# Editing an antibody Fv against a YbaB/EbfC family protein

The target is a YbaB/EbfC family nucleoid-associated protein from Glycomycetaceae. Its site combines two helical stretches, one of them largely hydrophobic, with a charged C-terminal loop.

Target sequence: MSSEMDFKQQFQQQSRQVEEIAKSVEAEVSSDDSAVRVIVGAGGSIKDMELTHRAFQKSGAELGELIVDTLRKAERRVQEEMSSRMSEVFGRTISPDDLGRRPQDD

Starting Fv: VH: EVQLQQSGAELARPGASVKLSCKASGYYFIFYFMQWVKQRPGQGLEWIGAIFPLNGNTRYIQNFKGKATLTADKSSSTAYMQLSSLASEDSAVYYCARTEGSSYFGGLAYWGQGTSVTVSS VL: DIVMTQSPASLSMAIGEKVTIRCITSTDVESYLNWYQQKPGEPPKLLISEATTLQPGVPSRFSSSGYGTDFVFTIENMLSEDVADYYCLQSNSEELTFGGGTKLEIK

Computed backbone of the complex, before any changes:
Amino acid sequence: MSSEMDFKQQFQQQSRQVEEIAKSVEAEVSSDDSAVRVIVGAGGSIKDMELTHRAFQKSGAELGELIVDTLRKAERRVQEEMSSRMSEVFGRTISPDDLGRRPQDD
Amino acid sequence: EVQLQQSGAELARPGASVKLSCKASGYYFIFYFMQWVKQRPGQGLEWIGAIFPLNGNTRYIQNFKGKATLTADKSSSTAYMQLSSLASEDSAVYYCARTEGSSYFGGLAYWGQGTSVTVSS
Amino acid sequence: DIVMTQSPASLSMAIGEKVTIRCITSTDVESYLNWYQQKPGEPPKLLISEATTLQPGVPSRFSSSGYGTDFVFTIENMLSEDVADYYCLQSNSEELTFGGGTKLEIK
Repeated sequence: MSSEMDFKQQFQQQSRQVEEIAKSVEAEVSSDDSAVRVIVGAGGSIKDMELTHRAFQKSGAELGELIVDTLRKAERRVQEEMSSRMSEVFGRTISPDDLGRRPQDD
Repeated sequence: EVQLQQSGAELARPGASVKLSCKASGYYFIFYFMQWVKQRPGQGLEWIGAIFPLNGNTRYIQNFKGKATLTADKSSSTAYMQLSSLASEDSAVYYCARTEGSSYFGGLAYWGQGTSVTVSS
Repeated sequence: DIVMTQSPASLSMAIGEKVTIRCITSTDVESYLNWYQQKPGEPPKLLISEATTLQPGVPSRFSSSGYGTDFVFTIENMLSEDVADYYCLQSNSEELTFGGGTKLEIK
């Protein structure tokens, strides 16, 4: 049974780990044909997007769909990494579904 | 950007119950305590309690045990407070708030806009 | 139960004067003492956390000091936009406690 001081120290350590993870998690994903590359951070923020020569050989509609698909893949990887690292912090299984829904999830 | 969006004003009769909501966005909801604060018209701030959505653990100040019930829905990132057996002294603005970091012992940096509850006979 | 004694309950000050508000706790709260500003119709705004840490965007004329049981909040050179209610909050225990508040007005 932890004392109140031990509880406070433990909780503050968990808080620092949560904040570090939230700032550092990123995923870099390229489309299968390497036309689109994105970097997505925690919370679904878009950090970078690169379009290669192959992207400009596509119609606007084709490119738009590919960008959306690539971003969705990157967001799923971020959520998987987030849930994995947070599971270690809290000593329990946290699934990507437990992280809640982002507006772009659909 | 962290945002807390609270449900609309409530008008209730004595003895009824109301359930207030606080929808969180801009952060991972389950890793941060959600706090609840009461303010009667022209009065000061009164802390009600907190919930940790990851595990549902709650804390209440003694005066609100049995009056307030805190819950959270992880899938919708929404915290709830139910107020039961409403009386005139329950007429107030109710705020949800989150600490500046994930620590329970930090300042309440992010606040909802408040929900007005009016109990009338 | 932690008793929070905030003084004065109200204060009228002229523009440019120094505002001083005190918060005294019945038990040692270490540095876990926070200060809030609230204007009519708005939620409280955190100005200072952990006794002395000024929040981003808060003007440097606001400051606070203290540790343990005796805390002082200061506004140097009061401006008309500083008219508001002010609250201290202890966050050292599992139950949080606000001070009674200080209503600040222009004289």

Numbering runs sequentially along each chain, and binder residues are marked VH or VL. All structures and binding outcomes are computed, and none is measured. Each trial edits the parent, the best design so far.

## Trial 1: VH L to S at position 54 and F to L at position 105

VH L54 rests against target F90, R92 and I94, and VH F105 against target F7 and K8. The predicted effect on binding is strongly detrimental. No reliable pose emerges, perhaps because both edits shrink hydrophobic side chains.

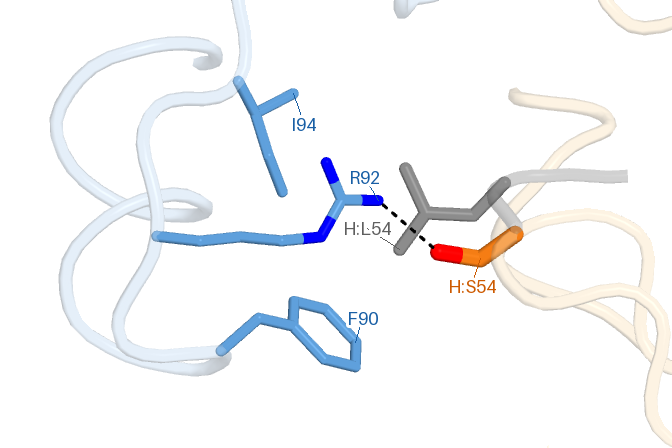
L to S at VH position 54 beside target F90, R92 and I94, with the old side chain gray, the new one orange and the target blue. Dashes in these pictures mark polar contacts in a single prediction; a bond that most other predictions lack is treated as absent in the text.

## Trial 2: VH S to L at position 103 and VL Y to D at position 32

The VH S103 backbone hydrogen-bonds to target S15, while VL Y32 contacts target K8 and hydrogen-bonds to Q12. The predicted verdict is an equivalent binder, so the parent stays. The leucine meets target Q12 and S15, and the aspartate forms a salt bridge with K8. These gains may offset the lost hydrogen bonds, including one from VL N92 to target K8.

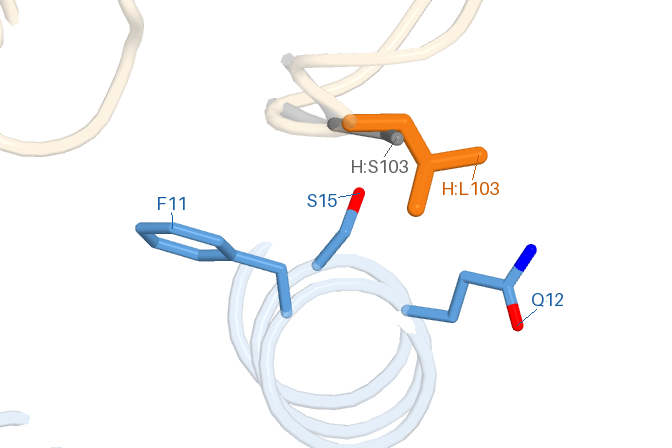
S to L at VH position 103, with target F11, Q12 and S15.

## Trial 3: VH L to D at position 54 and VL N to V at position 92

VH L54 covers target F90, R92 and I94, and VL N92 hydrogen-bonds to target K8. This variant is predicted to stick far worse than the parent. Its placement is uncertain, but aspartate plausibly suits the hydrophobic patch poorly, and valine's side chain cannot hydrogen-bond.

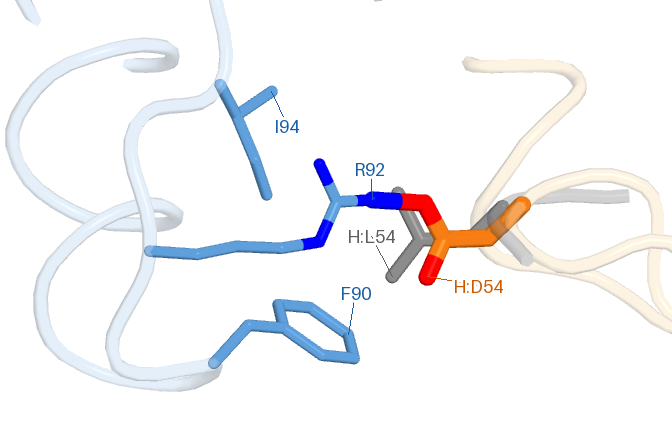
L to D at VH position 54, with target F90, R92 and I94.

## Trial 4: VH F to I at position 52 and S to P at position 103

VH F52 leans on target F90, and the VH S103 backbone bonds to target S15. These edits make for a much worse predicted binder, without a dependable pose. Either could be responsible: isoleucine removes an aromatic ring, while proline constrains the loop and lacks a backbone NH.

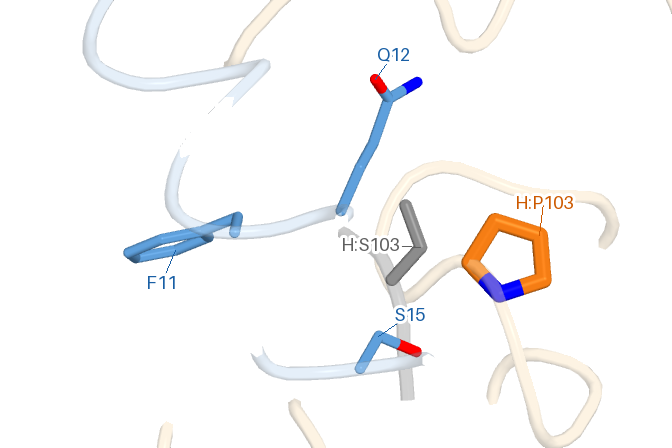
S to P at VH position 103, with target F11, Q12 and S15.

## Trial 5: VH L to Q at position 54 and VL E to A at position 94

VH L54 sits against target F90, R92 and I94, whereas VL E94 only grazes target F7. The variant greatly underperforms the parent in the prediction and finds no convincing pose. Serine, aspartate and glutamine at VH 54 share this result, suggesting a need for hydrophobicity, although each comes with another edit.

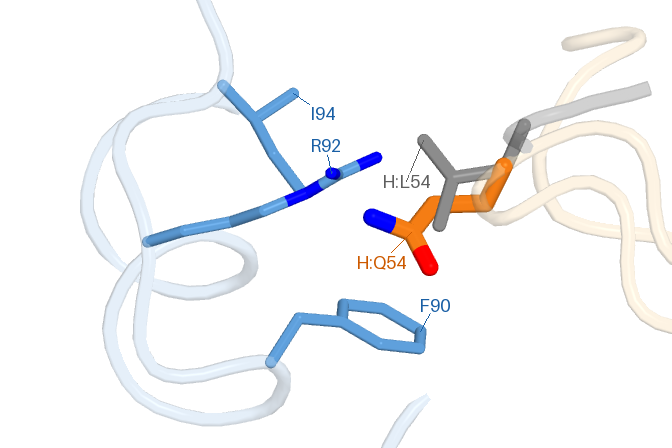
L to Q at VH position 54, with target F90, R92 and I94.

## Trial 6: VH N to D at position 55 and F to Y at position 105

VH N55 just brushes target R92, and VH F105 contacts target F7 and K8. The modelled complex seems more tightly bound and becomes the parent. The tyrosine lies against target K8 and F11, while the aspartate remains marginal to R92. Ring placement or longer-range charge attraction could contribute.

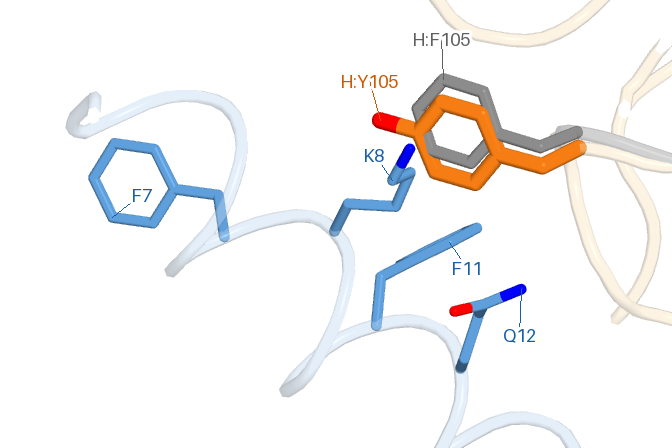
F to Y at VH position 105, with target F7, K8, F11 and Q12.

## Trial 7: VH I to K at position 30 and F to M at position 52

VH I30 touches target D98 and L99, and VH F52 touches target F90. The computed effect on binding is strongly detrimental, leaving no trustworthy pose. Both replacements of VH F52 accompany large losses, so its ring may matter, though the long, charged lysine could also interfere.

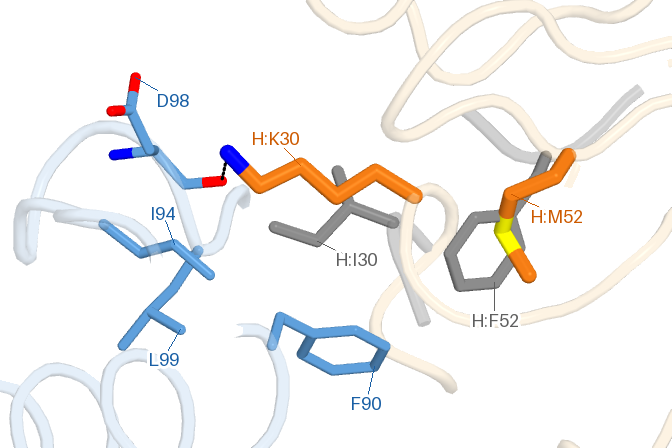
I to K at VH position 30 and F to M at VH position 52, with target F90, I94, D98 and L99.

## Trial 8: VH Y to F at position 105 and VL E to P at position 94

VH Y105 contacts target K8 and F11, while VL E94 has no consistent partner. The predicted verdict is an equivalent binder, and the parent is kept. The phenylalanine meets target F7, K8 and Q12, the proline reaches E4 and F7, and VH Y104 gains target F7. The tyrosine hydroxyl seems dispensable, at least alongside this proline.

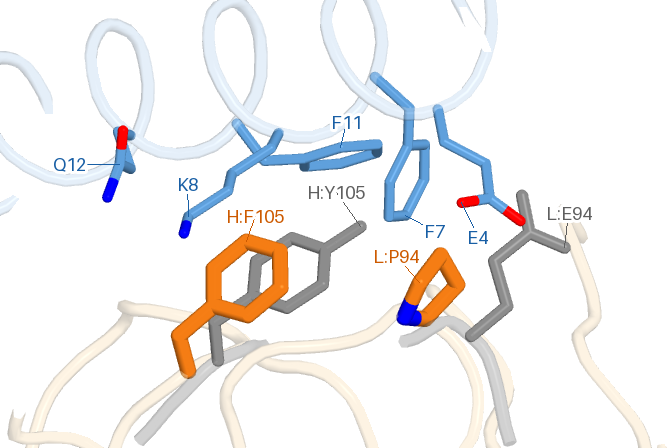
Y to F at VH position 105 and E to P at VL position 94, with target E4, F7, K8, F11 and Q12.

## Trial 9: VH G to T at position 101 and S to F at position 103

VH G101 scarcely reaches target E19, and VH S103 bonds to target S15 through its backbone. The variant is expected to stick better than the parent and replaces it. The threonine presses against target E19, and the phenylalanine covers F11 and Q12 while keeping the backbone bond. Added packing apparently outweighs losing the VL E30 salt bridge to target K8 and the VL Y32 bond to target Q12.

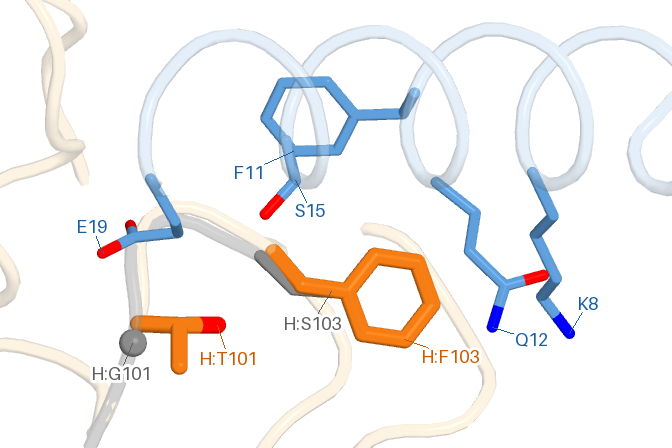
G to T at VH position 101 and S to F at VH position 103, with target K8, F11, Q12, S15 and E19.

## Trial 10: VH F to L at position 31 and S to R at position 102

VH F31 nestles among target M86, F90, I94 and L99. VH S102 touches target V18 and hydrogen-bonds to S15 and E19. The edits make for a worse predicted binder. The pose shifts, with the leucine trading target I94 for V18 and the arginine reaching F11 and F90. VH Y28 and Y32 lose hydrogen bonds to target G43 and E19, respectively, possibly because arginine needs more room.

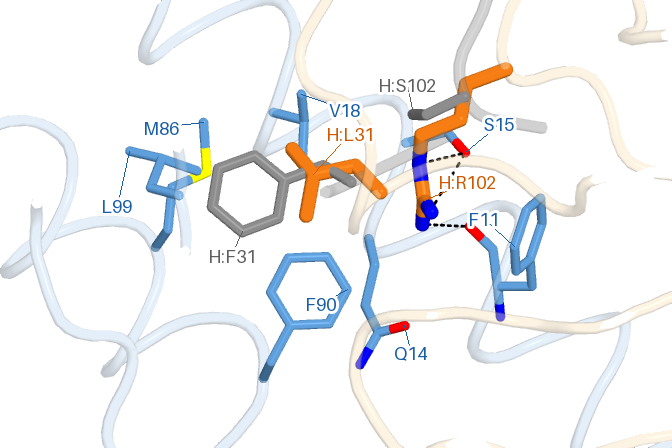
F to L at VH position 31 and S to R at VH position 102, with target F11, S15, V18, M86, F90 and L99.

## Trial 11: VH F to Y at position 31 and VL N to D at position 92

VH F31 contacts target M86, F90, I94 and L99, and VL N92 hydrogen-bonds to target K8. The variant underperforms the parent in the prediction. The tyrosine keeps those neighbors and the aspartate forms a salt bridge with K8, but the pose moves and VH S102 loses a bond to target E19. A hydroxyl may be unwelcome in this hydrophobic patch.

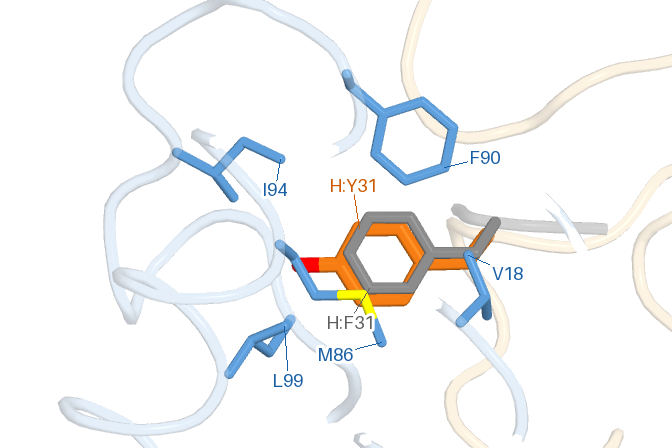
F to Y at VH position 31, with target V18, M86, F90, I94 and L99.

## Trial 12: VH G to E at position 26 and I to T at position 30

VH G26 skims target R102, and VH I30 rests against target D98. The modelled complex seems more tightly bound, and both edits carry forward. The glutamate forms a salt bridge with target R101, and the threonine hydrogen-bonds to the backbone of D98, L99 and G100. VH F29 gains a backbone bond to target G100. Together these contacts probably secure the C-terminal loop.

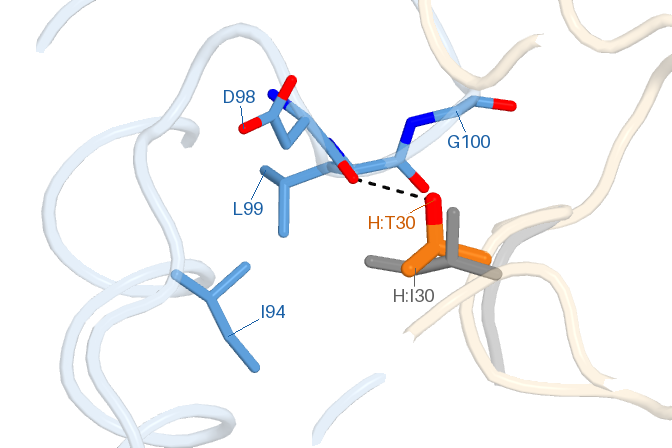
I to T at VH position 30, with target I94, D98, L99 and G100.

## Trial 13: VH Y to W at position 28 and Y to F at position 105

VH Y28 contacts target A42, M82, L99 and R101 and hydrogen-bonds to the G43 backbone. VH Y105 lies against target K8 and F11. The predicted effect on binding is detrimental. The phenylalanine keeps both partners, but the tryptophan retains only M82 and L99, while VH E26 and F29 release the target loop. This points tentatively to tryptophan's bulk and missing hydroxyl.

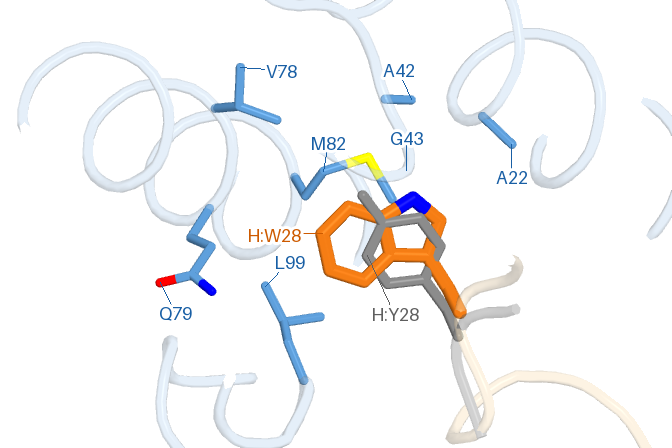
Y to W at VH position 28, with target A42, G43, M82 and L99.

## Trial 14: VH T to S at position 101 and F to S at position 103

VH T101 touches target E19, while VH F103 covers target K8, F11 and Q12 and bonds to S15. The predicted verdict is an impaired binder. The serines preserve the E19 contact and S15 bond, but the ring's packing disappears. VL E30 and Y32 regain their polar contacts, apparently without compensating.

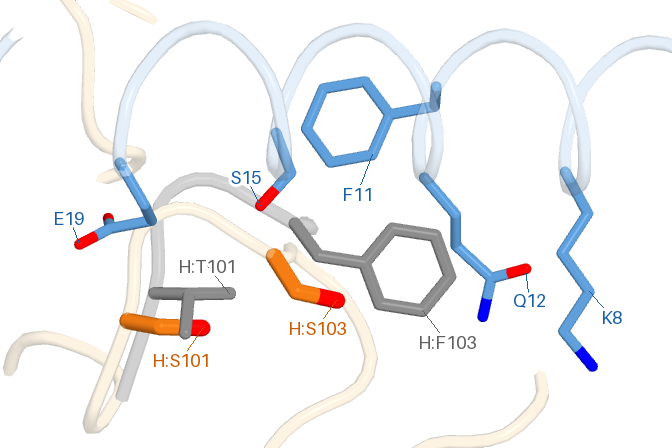
T to S at VH position 101 and F to S at VH position 103, with target K8, F11, Q12, S15 and E19.

## Trial 15: VH E to G at position 26 and F to S at position 103

VH E26 pairs with target R101, and VH F103 spans target K8, F11 and Q12. The variant is expected to stick far worse than the parent. The glycine only grazes target D105, and the serine keeps just the backbone bond to S15. The larger drop than in trial 14 suggests that the salt bridge contributes, although VH 101 also differs.

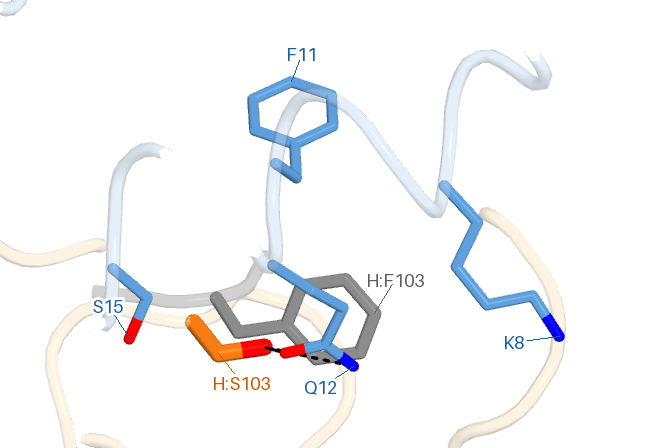
F to S at VH position 103, with target K8, F11, Q12 and S15.

## Trial 16: VH Y to N at position 32 and F to T at position 103

VH Y32 touches and hydrogen-bonds to target E19, and VH F103 lies over target K8, F11 and Q12. The edits make for a much worse predicted binder. Neither new residue holds a lasting contact, and the shifted pose loses the bonds to target R101 and G43. The shorter side chains probably cannot reach the helix as the rings do.

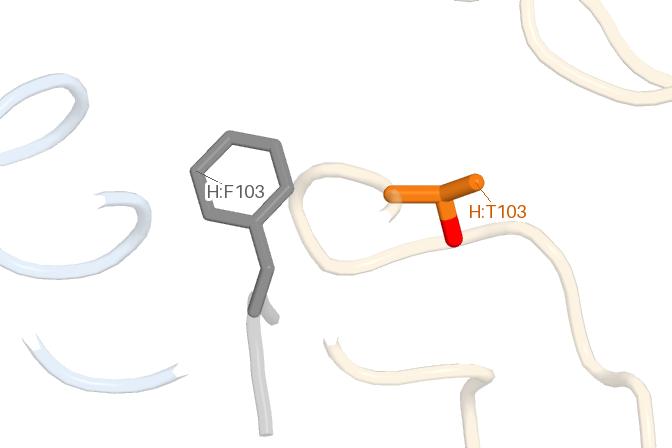
F to T at VH position 103, with the old binder laid onto the new pose and no target residue close enough to draw.

## Trial 17: VH F to I at position 31 and VL Y to D at position 32

VH F31 contacts target M86, F90, I94 and L99, and VL Y32 touches target K8. The variant greatly underperforms the parent in the prediction. The aspartate pairs with K8, but the isoleucine reaches only M86 and F90, and the shifted pose loses bonds to target G100. Because the same VL edit appears in the neutral trial 2, isoleucine is the likelier cause.

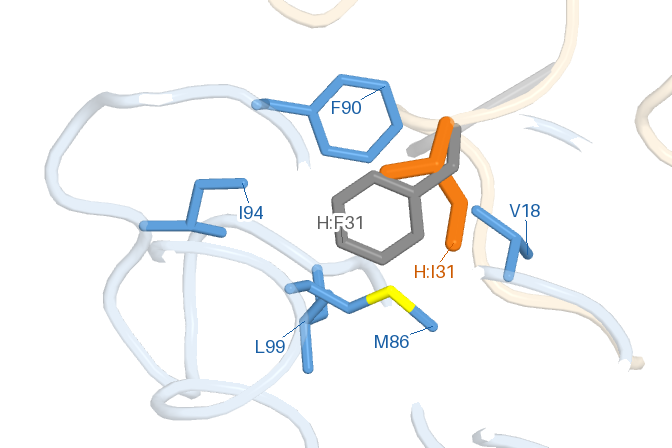
F to I at VH position 31, with target V18, M86, F90, I94 and L99.

## The final design and what the target wants

The best design comes from trial 12 and carries VH E26, T30, D55, T101, F103 and Y105, with VL unchanged. It has a confidently modelled interface and is predicted to bind far better than the start.

Final Fv: VH: EVQLQQSGAELARPGASVKLSCKASEYYFTFYFMQWVKQRPGQGLEWIGAIFPLDGNTRYIQNFKGKATLTADKSSSTAYMQLSSLASEDSAVYYCARTETSFYYGGLAYWGQGTSVTVSS VL: DIVMTQSPASLSMAIGEKVTIRCITSTDVESYLNWYQQKPGEPPKLLISEATTLQPGVPSRFSSSGYGTDFVFTIENMLSEDVADYYCLQSNSEELTFGGGTKLEIK

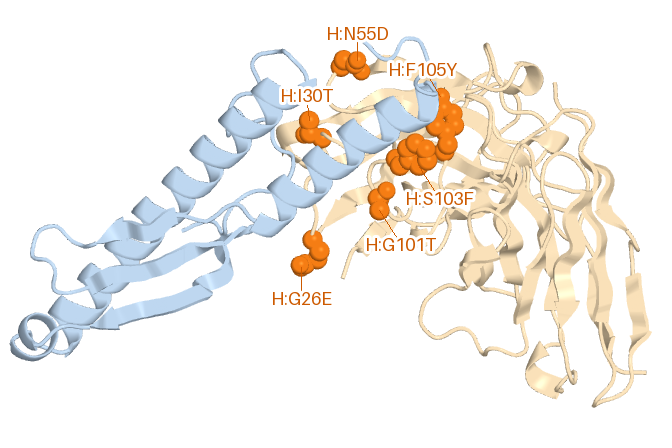
The whole final complex, with the target pale blue, the binder pale orange and side chains that differ from the start as orange spheres.

Because every trial pairs edits, individual preferences remain inferences. Around target M86, F90, I94 and L99, the predictions favor hydrophobic VH F31, F52 and L54. Along the target's first helix, they favor rings at VH 103 and 105 over K8 and F11, a small hydrogen-bonding VH S102 near S15, and VH Y32 and T101 against E19. At the C-terminal loop, they favor acidic VH E26 for target R101 and the VH T30 hydroxyl for exposed backbone, with VH Y28 bridging to target G43.

The predictions argue against polar residues at VH 54, ring removal at VH 32 or 52, and tryptophan at VH 28 or arginine at VH 102. Even leucine, isoleucine and tyrosine accompany losses at VH 31. New VL salt bridges to target K8 never accompany a predicted gain, so they are a poor reason to give up these VH contacts.